# Shaping a nanobody against a DUF2007 domain protein

The target is a DUF2007 domain-containing protein from a Thermoleophilaceae bacterium, and the starting design is a 118-residue nanobody.

Target sequence: MALFGRGRPRPPGPGDLHVGDFRFDDWETVADFADLQTAQAFAGQLTHLGIENALVADHELDRFGRGEIFLRVPGESYGDATVALDGLD

Starting design: QVQLQESGGGLVQAGGSLRLSCAASGTDSSFLLMGWYRQAPGKEREFVATIFLNGYTDYADSVKGRFTISRDNAKNTVYLQMNSLKPEDTAVYYCAVVTSSRRFELYWGQGTQVTVSS

The two are predicted to dock like this:
């Protein structure tokens, strides 16, 4: 459910979690997270910089938004995304 | 061990203001992300605002224009200035931080109550 009880009436948008979505299997992972809130903050930074990205997981998260979450980008964006994320520090 | 100390909560009338503070300590690592979340009784915890070390900020739509997040990197302290408060802002407000160590591990404060009366 929309991360556990919220409505999800339409296709996922930016920052949404894509669970079991093989459309992103060919994308490159630039970071991983243990909770959705942190993942969304980092994904939001990439989106702010114009870098296409997706949050993906192999399994549904728990009721608190915890699990294994991967931030992925198209392969051609890997270098730019890595630089952008390093710059947050 | 990361320690978070929140302050600034309390009771305020609608239209009023409060400023929350959260001082983080207990590690030599940077606090890459600092933020505020809130939870009303019987509801899920919701995002309020975050700020990265580089100054990038984000806000929940419900608080944009009324709340301002800021940080003092020398003190490892994050602030939330809450203006034009509404009864629906009533919640326990939690400080949250992410360190650059431990794979972006998220740490939570114990929370501070904010109550906005009509």

All structures and outcomes come from comparing computed models, and none is measured. Residues are numbered sequentially along each chain, not by an antibody scheme.

The nanobody sits against a target helix, with its Leu32, Phe52 and Phe104 gathered around target Phe42. In CDR2, Tyr56 lies farther along that helix, while in CDR3, Arg103 forms a salt bridge with Asp32 on a target strand. Each variant is built on the reference, the best design so far, and compared with it.

## 1. L53Q/L106V

Binder Leu53 rests against target Asp89, and binder Leu106 against target Asp35. With L53Q/L106V, predicted binding comes out weaker than for the reference. No reliable pose emerges, so lost nonpolar contact is only a possible cause.

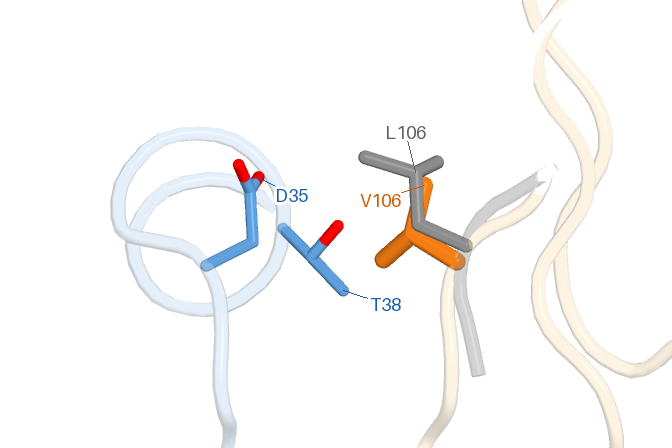
L106V beside target Asp35 and Thr38, with the old side chain gray, the new one orange and target residues blue. Here and below, any dashes link polar atoms that lie close in one sampled model; a bond that most other predictions lack is treated as absent in the text.

## 2. N54S/F104L

Binder Asn54 touches target Leu88, while binder Phe104 meets target Phe33 and Phe42. The variant behaves in the model as a compromised binder. Its placement is uncertain, and neither mutation can be blamed individually.

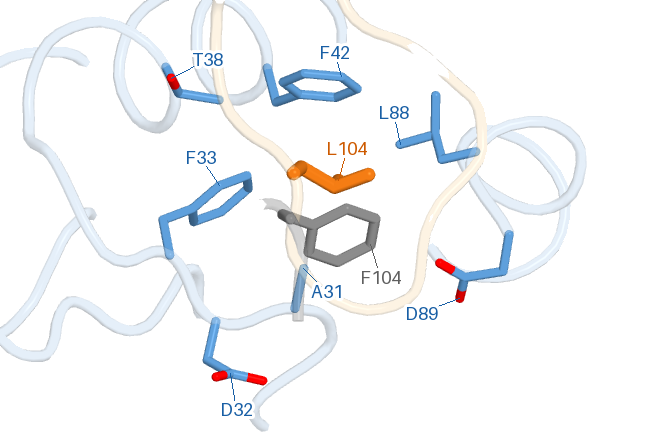
F104L near target Phe33, Thr38 and Phe42.

## 3. L32F/F52M/L53H/L106N

Binder Leu32 and Phe52 share target Phe42 and Leu88, while the binder's Leu53 and Leu106 touch target Asp89 and Asp35, respectively. The prediction is that these mutations greatly reduce binding. The pose is unresolved, though reshaping both partners of target Phe42 may spoil the fit.

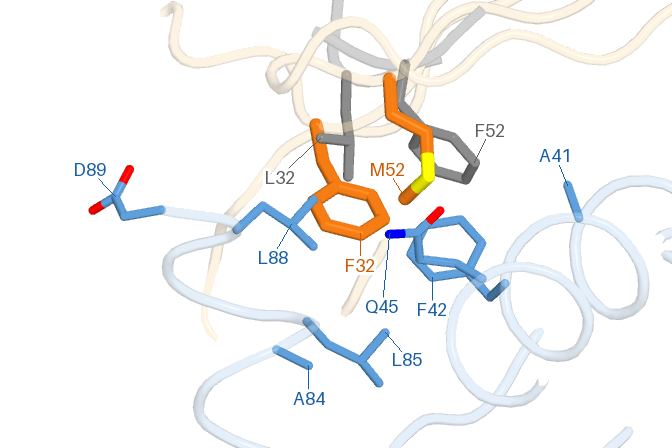
L32F and F52M around target Ala41, Phe42 and Leu88.

## 4. F52V/S100H

Binder Phe52 covers target Ala41, Phe42 and Leu88, whereas binder Ser100 only grazes target Asp89. Computationally, the variant binds very unfavorably compared with the reference. It finds no dependable pose. Valine may be too short to replace the ring, although the histidine could also contribute.

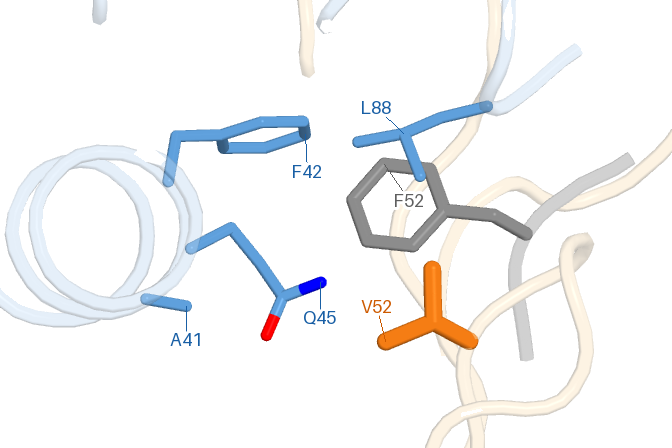
F52V facing target Ala41, Phe42, Gln45 and Leu88.

## 5. L32Y/L33I/L53G/Y56F

The three binder leucines collectively contact target Ala41, Phe42, Leu88 and Asp89. Binder Tyr56 lies on target Gln45 and His48 and hydrogen-bonds to the backbone of target Gly44. Against the reference, the predicted result is far worse. The geometry is uncertain, and loss of the tyrosine hydroxyl is one of several possible causes.

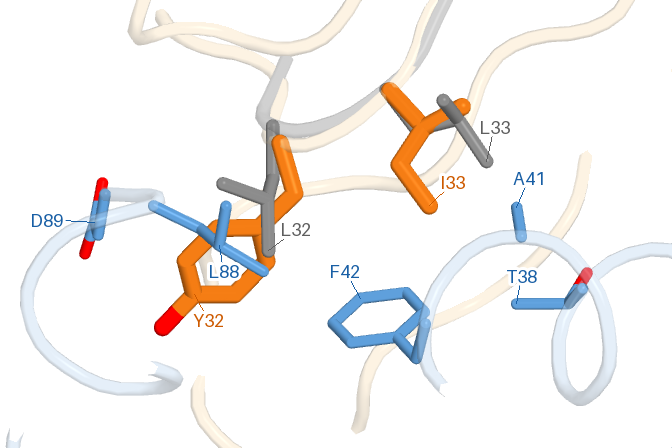
L32Y and L33I near target Ala41, Phe42 and Leu88, with the variant laid onto the reference pose.

## 6. F52I/F104N

Both binder phenylalanines lean on target Phe42, and the one at 104 also reaches target Phe33. With F52I/F104N, modelled binding comes out much weaker. No pose can be trusted, but removing both rings and adding a polar amide plausibly leaves this hydrophobic patch poorly covered.

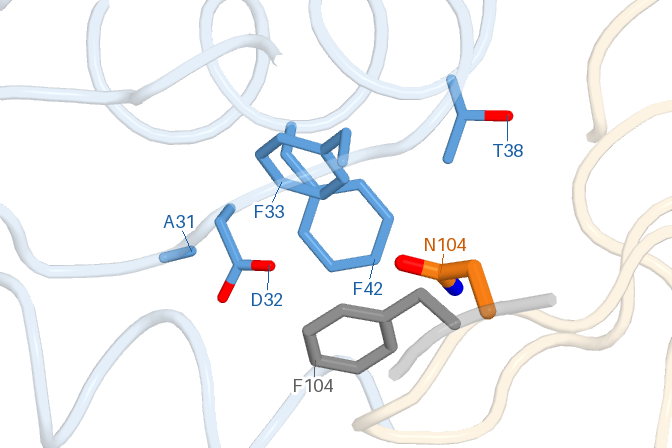
F104N beside target Phe33 and Phe42.

## 7. L32F/Y56R

Binder Leu32 contacts target Phe42, Leu88 and Asp89, and binder Tyr56 lies along target Gly44, Gln45 and His48. The variant is predicted to be a severely compromised binder, with no settled pose. A ring at binder position 32 again accompanies a large loss, which suggests crowding, though it is never tested alone.

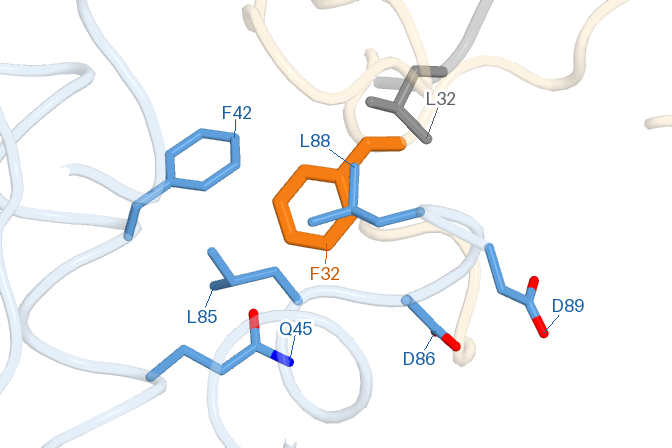
L32F among target Phe42, Leu85, Leu88 and Asp89.

## 8. N54I

Binder Asn54, in CDR2, touches target Leu88. The prediction is that isoleucine here reduces binding. Without a reliable pose, contacts cannot explain this, but the loop may prefer a polar side chain to a branched hydrophobic one.

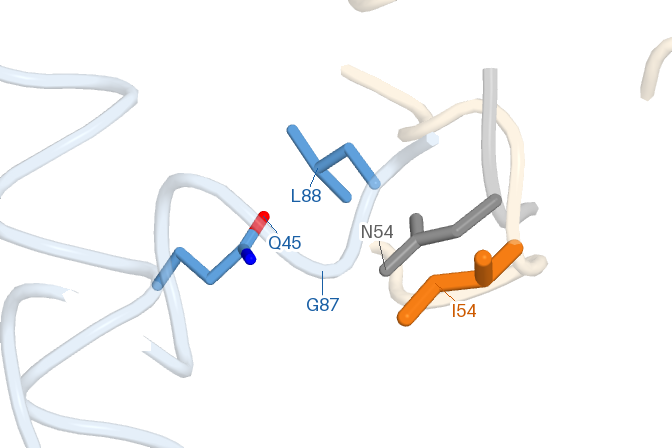
N54I near target Gln45, Gly87 and Leu88.

## 9. L33F/F104I

Binder Leu33 touches target Ala41, and binder Phe104 lies against target Phe33 and Phe42. Computationally, the variant binds far more favorably, and it becomes the reference.

The pose shifts. Binder Phe33 settles on target Thr38 and Phe42. Binder Ile104 keeps both aromatic partners, adds target Ala31 and makes a backbone-to-backbone hydrogen bond with target Asp32. Framework Tyr37 and Glu44 gain contacts with target Thr38 and Phe64, respectively, while binder Leu32 and Phe52 leave target Leu88. Isoleucine suits extended backbones and may help CDR3 pair with the target strand, but the gain belongs to the two mutations together.

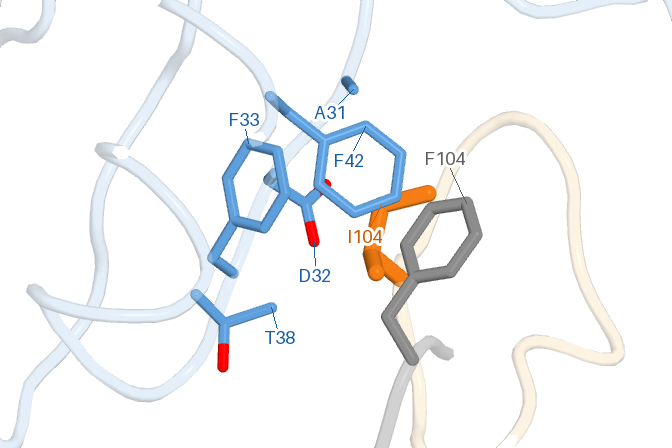
F104I beside target Ala31, Asp32, Phe33 and Phe42.

## 10. R103S

Binder Arg103 lies against target Asp32 and forms a salt bridge with it. Relative to the new reference, predicted binding is far worse. Serine makes no lasting target contact, and a hydrogen bond from binder Asn54 to target Gln45 also disappears. The charge pair probably helps anchor this pose.

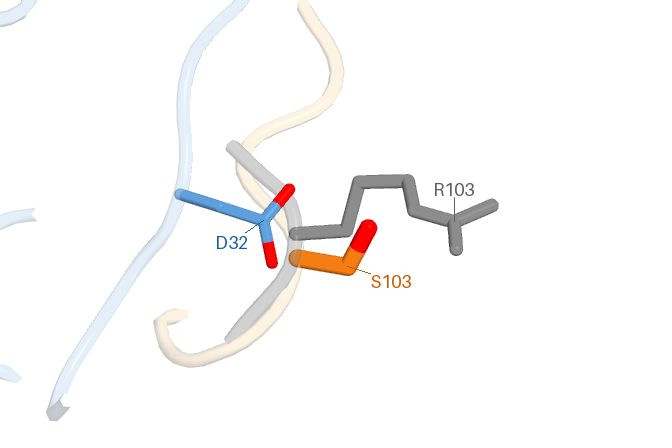
R103S next to target Asp32.

## 11. F52H/L53I/V98L/R103E

Binder Phe52 and Val98 touch target Phe42, binder Arg103 pairs with target Asp32, and binder Leu53 has no steady partner. With these mutations, predicted binding comes out much weaker. The pose is uncertain, but repulsion between the new glutamate and target Asp32 is a plausible contributor.

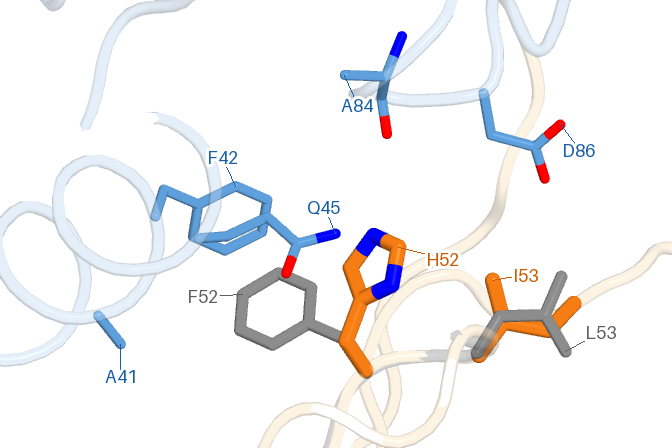
F52H and L53I near target Phe42, Gln45 and Asp86, with the variant laid onto the reference pose.

## 12. F33L

Binder Phe33 rests on target Thr38 and Phe42, and this mutation restores the starting leucine. The variant behaves in the model as a severely compromised binder and has no clear placement. F104I alone thus appears insufficient for the earlier gain, which in this setting needs the ring.

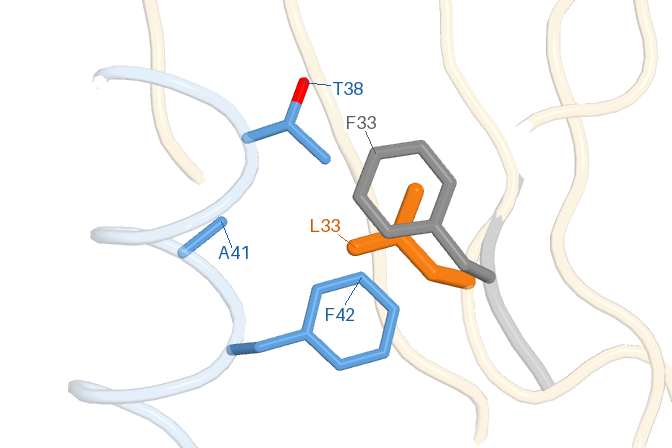
F33L facing target Thr38, Ala41 and Phe42.

## 13. S100R/R102P

Binder Ser100 has no stable contact, while binder Arg102 shares a backbone hydrogen bond with target Asp32. The mutations are predicted to reduce binding sharply. The new arginine only brushes target Asp86 and Leu88, the proline skims target Val30 to Asp32, and binder Ile104 loses its backbone bond to target Asp32. Proline, which restricts the backbone and lacks an amide hydrogen, probably disrupts strand pairing.

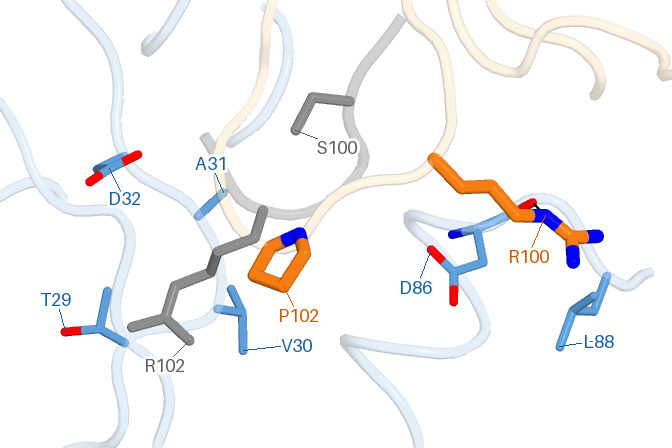
R102P and S100R near target Val30, Asp32, Asp86 and Leu88.

## 14. N54D/V98T/S100R/E105R

Binder Asn54 hydrogen-bonds to target Gln45, binder Val98 touches target Phe42, and binder Ser100 and Glu105 lack steady partners. Computationally, this variant binds more favorably, and all four mutations enter the reference.

Binder Asp54 and Thr98 preserve the old contacts, and binder Arg100 grazes target Asp86. Binder Arg105 forms a salt bridge with target Asp32 and rests on target Ala34, although binder Ile104 leaves target Ala31. Charge reversal beside an aspartate is the likeliest benefit, but it is not isolated.

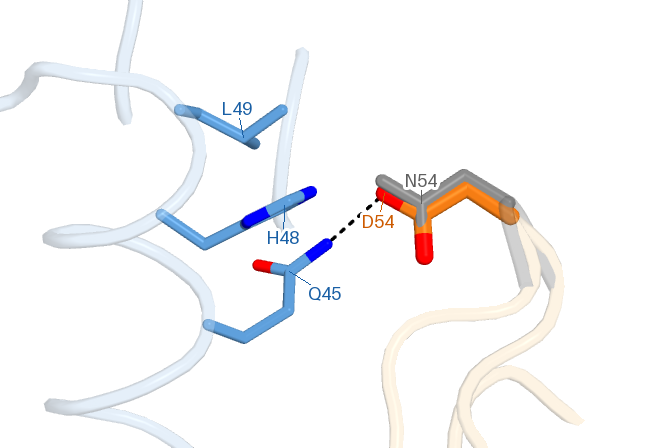
N54D beside target Gln45, His48 and Leu49.

## 15. F33W/D54Y/R102W/L106K

Binder Phe33 contacts target Thr38 and Phe42, and binder Leu106 brushes target Asp35 and Thr38. Binder Asp54 and Arg102 hydrogen-bond to target Gln45 and Asp32, respectively. Against the reference, the computed result is far worse.

Binder Trp33 retains target Phe42, binder Trp102 keeps the backbone bond, binder Tyr54 switches to target Asp86, and binder Lys106 gains a salt bridge with target Asp35. However, the framework loses polar links to target Gln37, Thr38 and Arg66, suggesting that the added bulk unseats it.

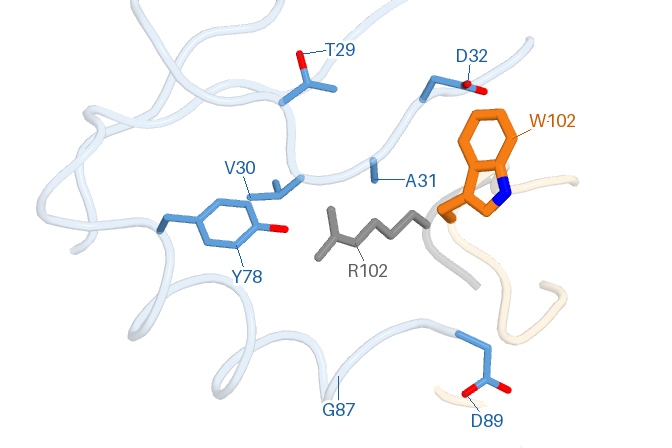
R102W near target Val30, Asp32 and Tyr78.

## 16. L32K/Y56T/R102M/R105Y

Binder Leu32 touches target Leu85, binder Tyr56 covers target Gly44, Gln45 and His48, and both arginines engage target Asp32. With these mutations, predicted binding comes out much weaker. No dependable pose shows why, though the variant gives up both a ring on the helix and a salt-bridging charge.

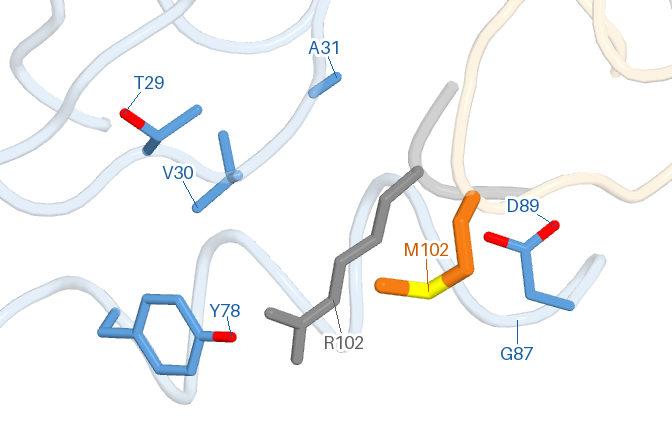
R102M near target Val30, Tyr78 and Asp89.

## 17. F33L

Binder Phe33 still rests on target Thr38 and Phe42, now in a reference carrying N54D/V98T/S100R/E105R. The variant behaves in the model as an improved binder and becomes the reference.

Binder Leu33 holds target Phe42, joined by binder Leu32. Binder Ile104 regains target Ala31 and binder Arg105 reaches target Phe33, while framework hydrogen bonds to target Gln37 and Thr38 lapse. The same mutation is costly in variant 12, so the intervening changes may secure the pose enough for a smaller residue to fit better.

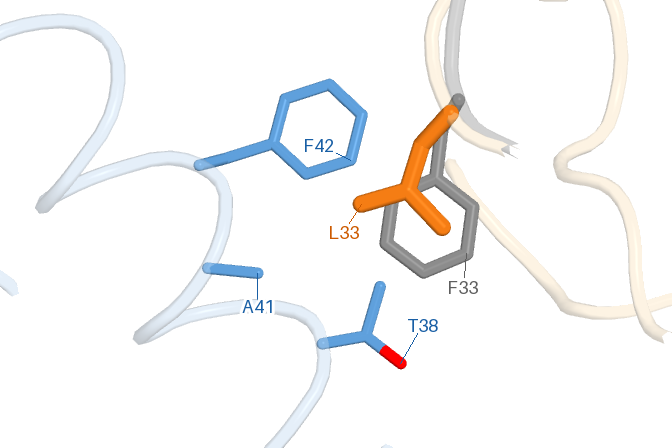
F33L beside target Thr38, Ala41 and Phe42.

## 18. F52V/R100H/R102F/R105M

Binder Phe52 covers target Ala41, Phe42 and Gln45. Binder Arg100 skims target Leu88 and Asp89, and the other two arginines bond to target Asp32. The prediction is a large reduction in binding, with the pose unresolved. Losing the ring, or the positive charge facing an acidic surface, could account for it.

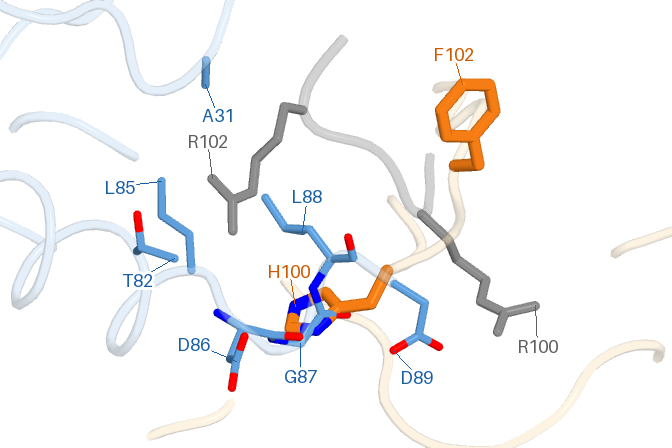
R102F and R100H near target Asp86, Leu88 and Asp89, with the variant laid onto the reference pose.

## 19. L32P/L53R

Binder Leu32 contacts target Phe42, Leu85 and Leu88, whereas binder Leu53 has no consistent partner. Computationally, the variant binds more favorably than the reference, and both mutations are kept.

Binder Pro32 lies against target Phe42 and Asp86. That aspartate gains a salt bridge from binder Arg53 and a hydrogen bond from binder Ser30. Binder Arg100 and Arg102 add hydrogen bonds to target Asp89 and Tyr78, respectively, while binder Arg105 loses some contact with the strand. Closer engagement of the acidic tail probably explains the joint gain.

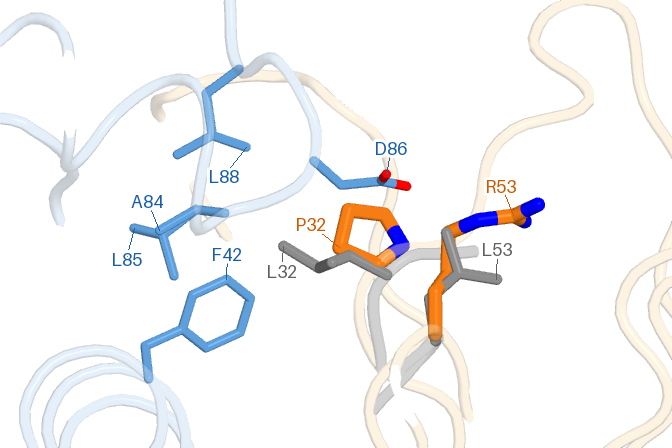
L32P and L53R near target Phe42, Leu85 and Asp86.

## What this target wants

The best design overall is variant 19: QVQLQESGGGLVQAGGSLRLSCAASGTDSSFPLMGWYRQAPGKEREFVATIFRDGYTDYADSVKGRFTISRDNAKNTVYLQMNSLKPEDTAVYYCAVTTRSRRIRLYWGQGTQVTVSS

It carries L32P/L53R/N54D/V98T/S100R/F104I/E105R and is predicted to bind far better than the start, with a confidently modelled interface.

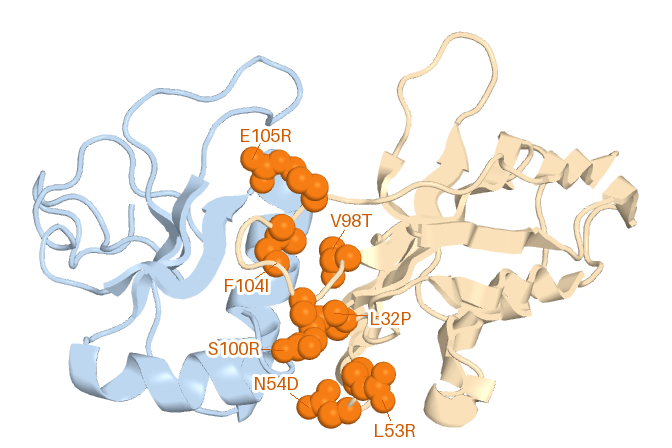
The final complex, with the target pale blue, the binder pale orange and side chains that differ from the start as orange spheres.

The predictions favor compact side chains around target Phe42, supplied by binder Pro32, Leu33, Thr98 and Ile104, with aromatic binder Phe52 and Tyr56 along the helix. Whether binder position 33 prefers leucine or phenylalanine depends on the surrounding sequence. Binder position 54 suits aspartate or asparagine, either of which can hydrogen-bond to target Gln45.

They also favor backbone pairing of binder positions 102 and 104 with target Asp32, and positive charge opposite the target's aspartates. Binder Arg103 and Arg105 meet target Asp32, although only the latter forms a salt bridge in the final model. Binder Arg53 pairs with target Asp86, and binder Arg100 with target Asp89.

The predictions disfavor serine at binder position 103 and isoleucine at 54. On the less direct evidence of combined mutations, they also discourage proline at 102, rings at 32 and replacement of the binder's aromatic residues at 52 and 56.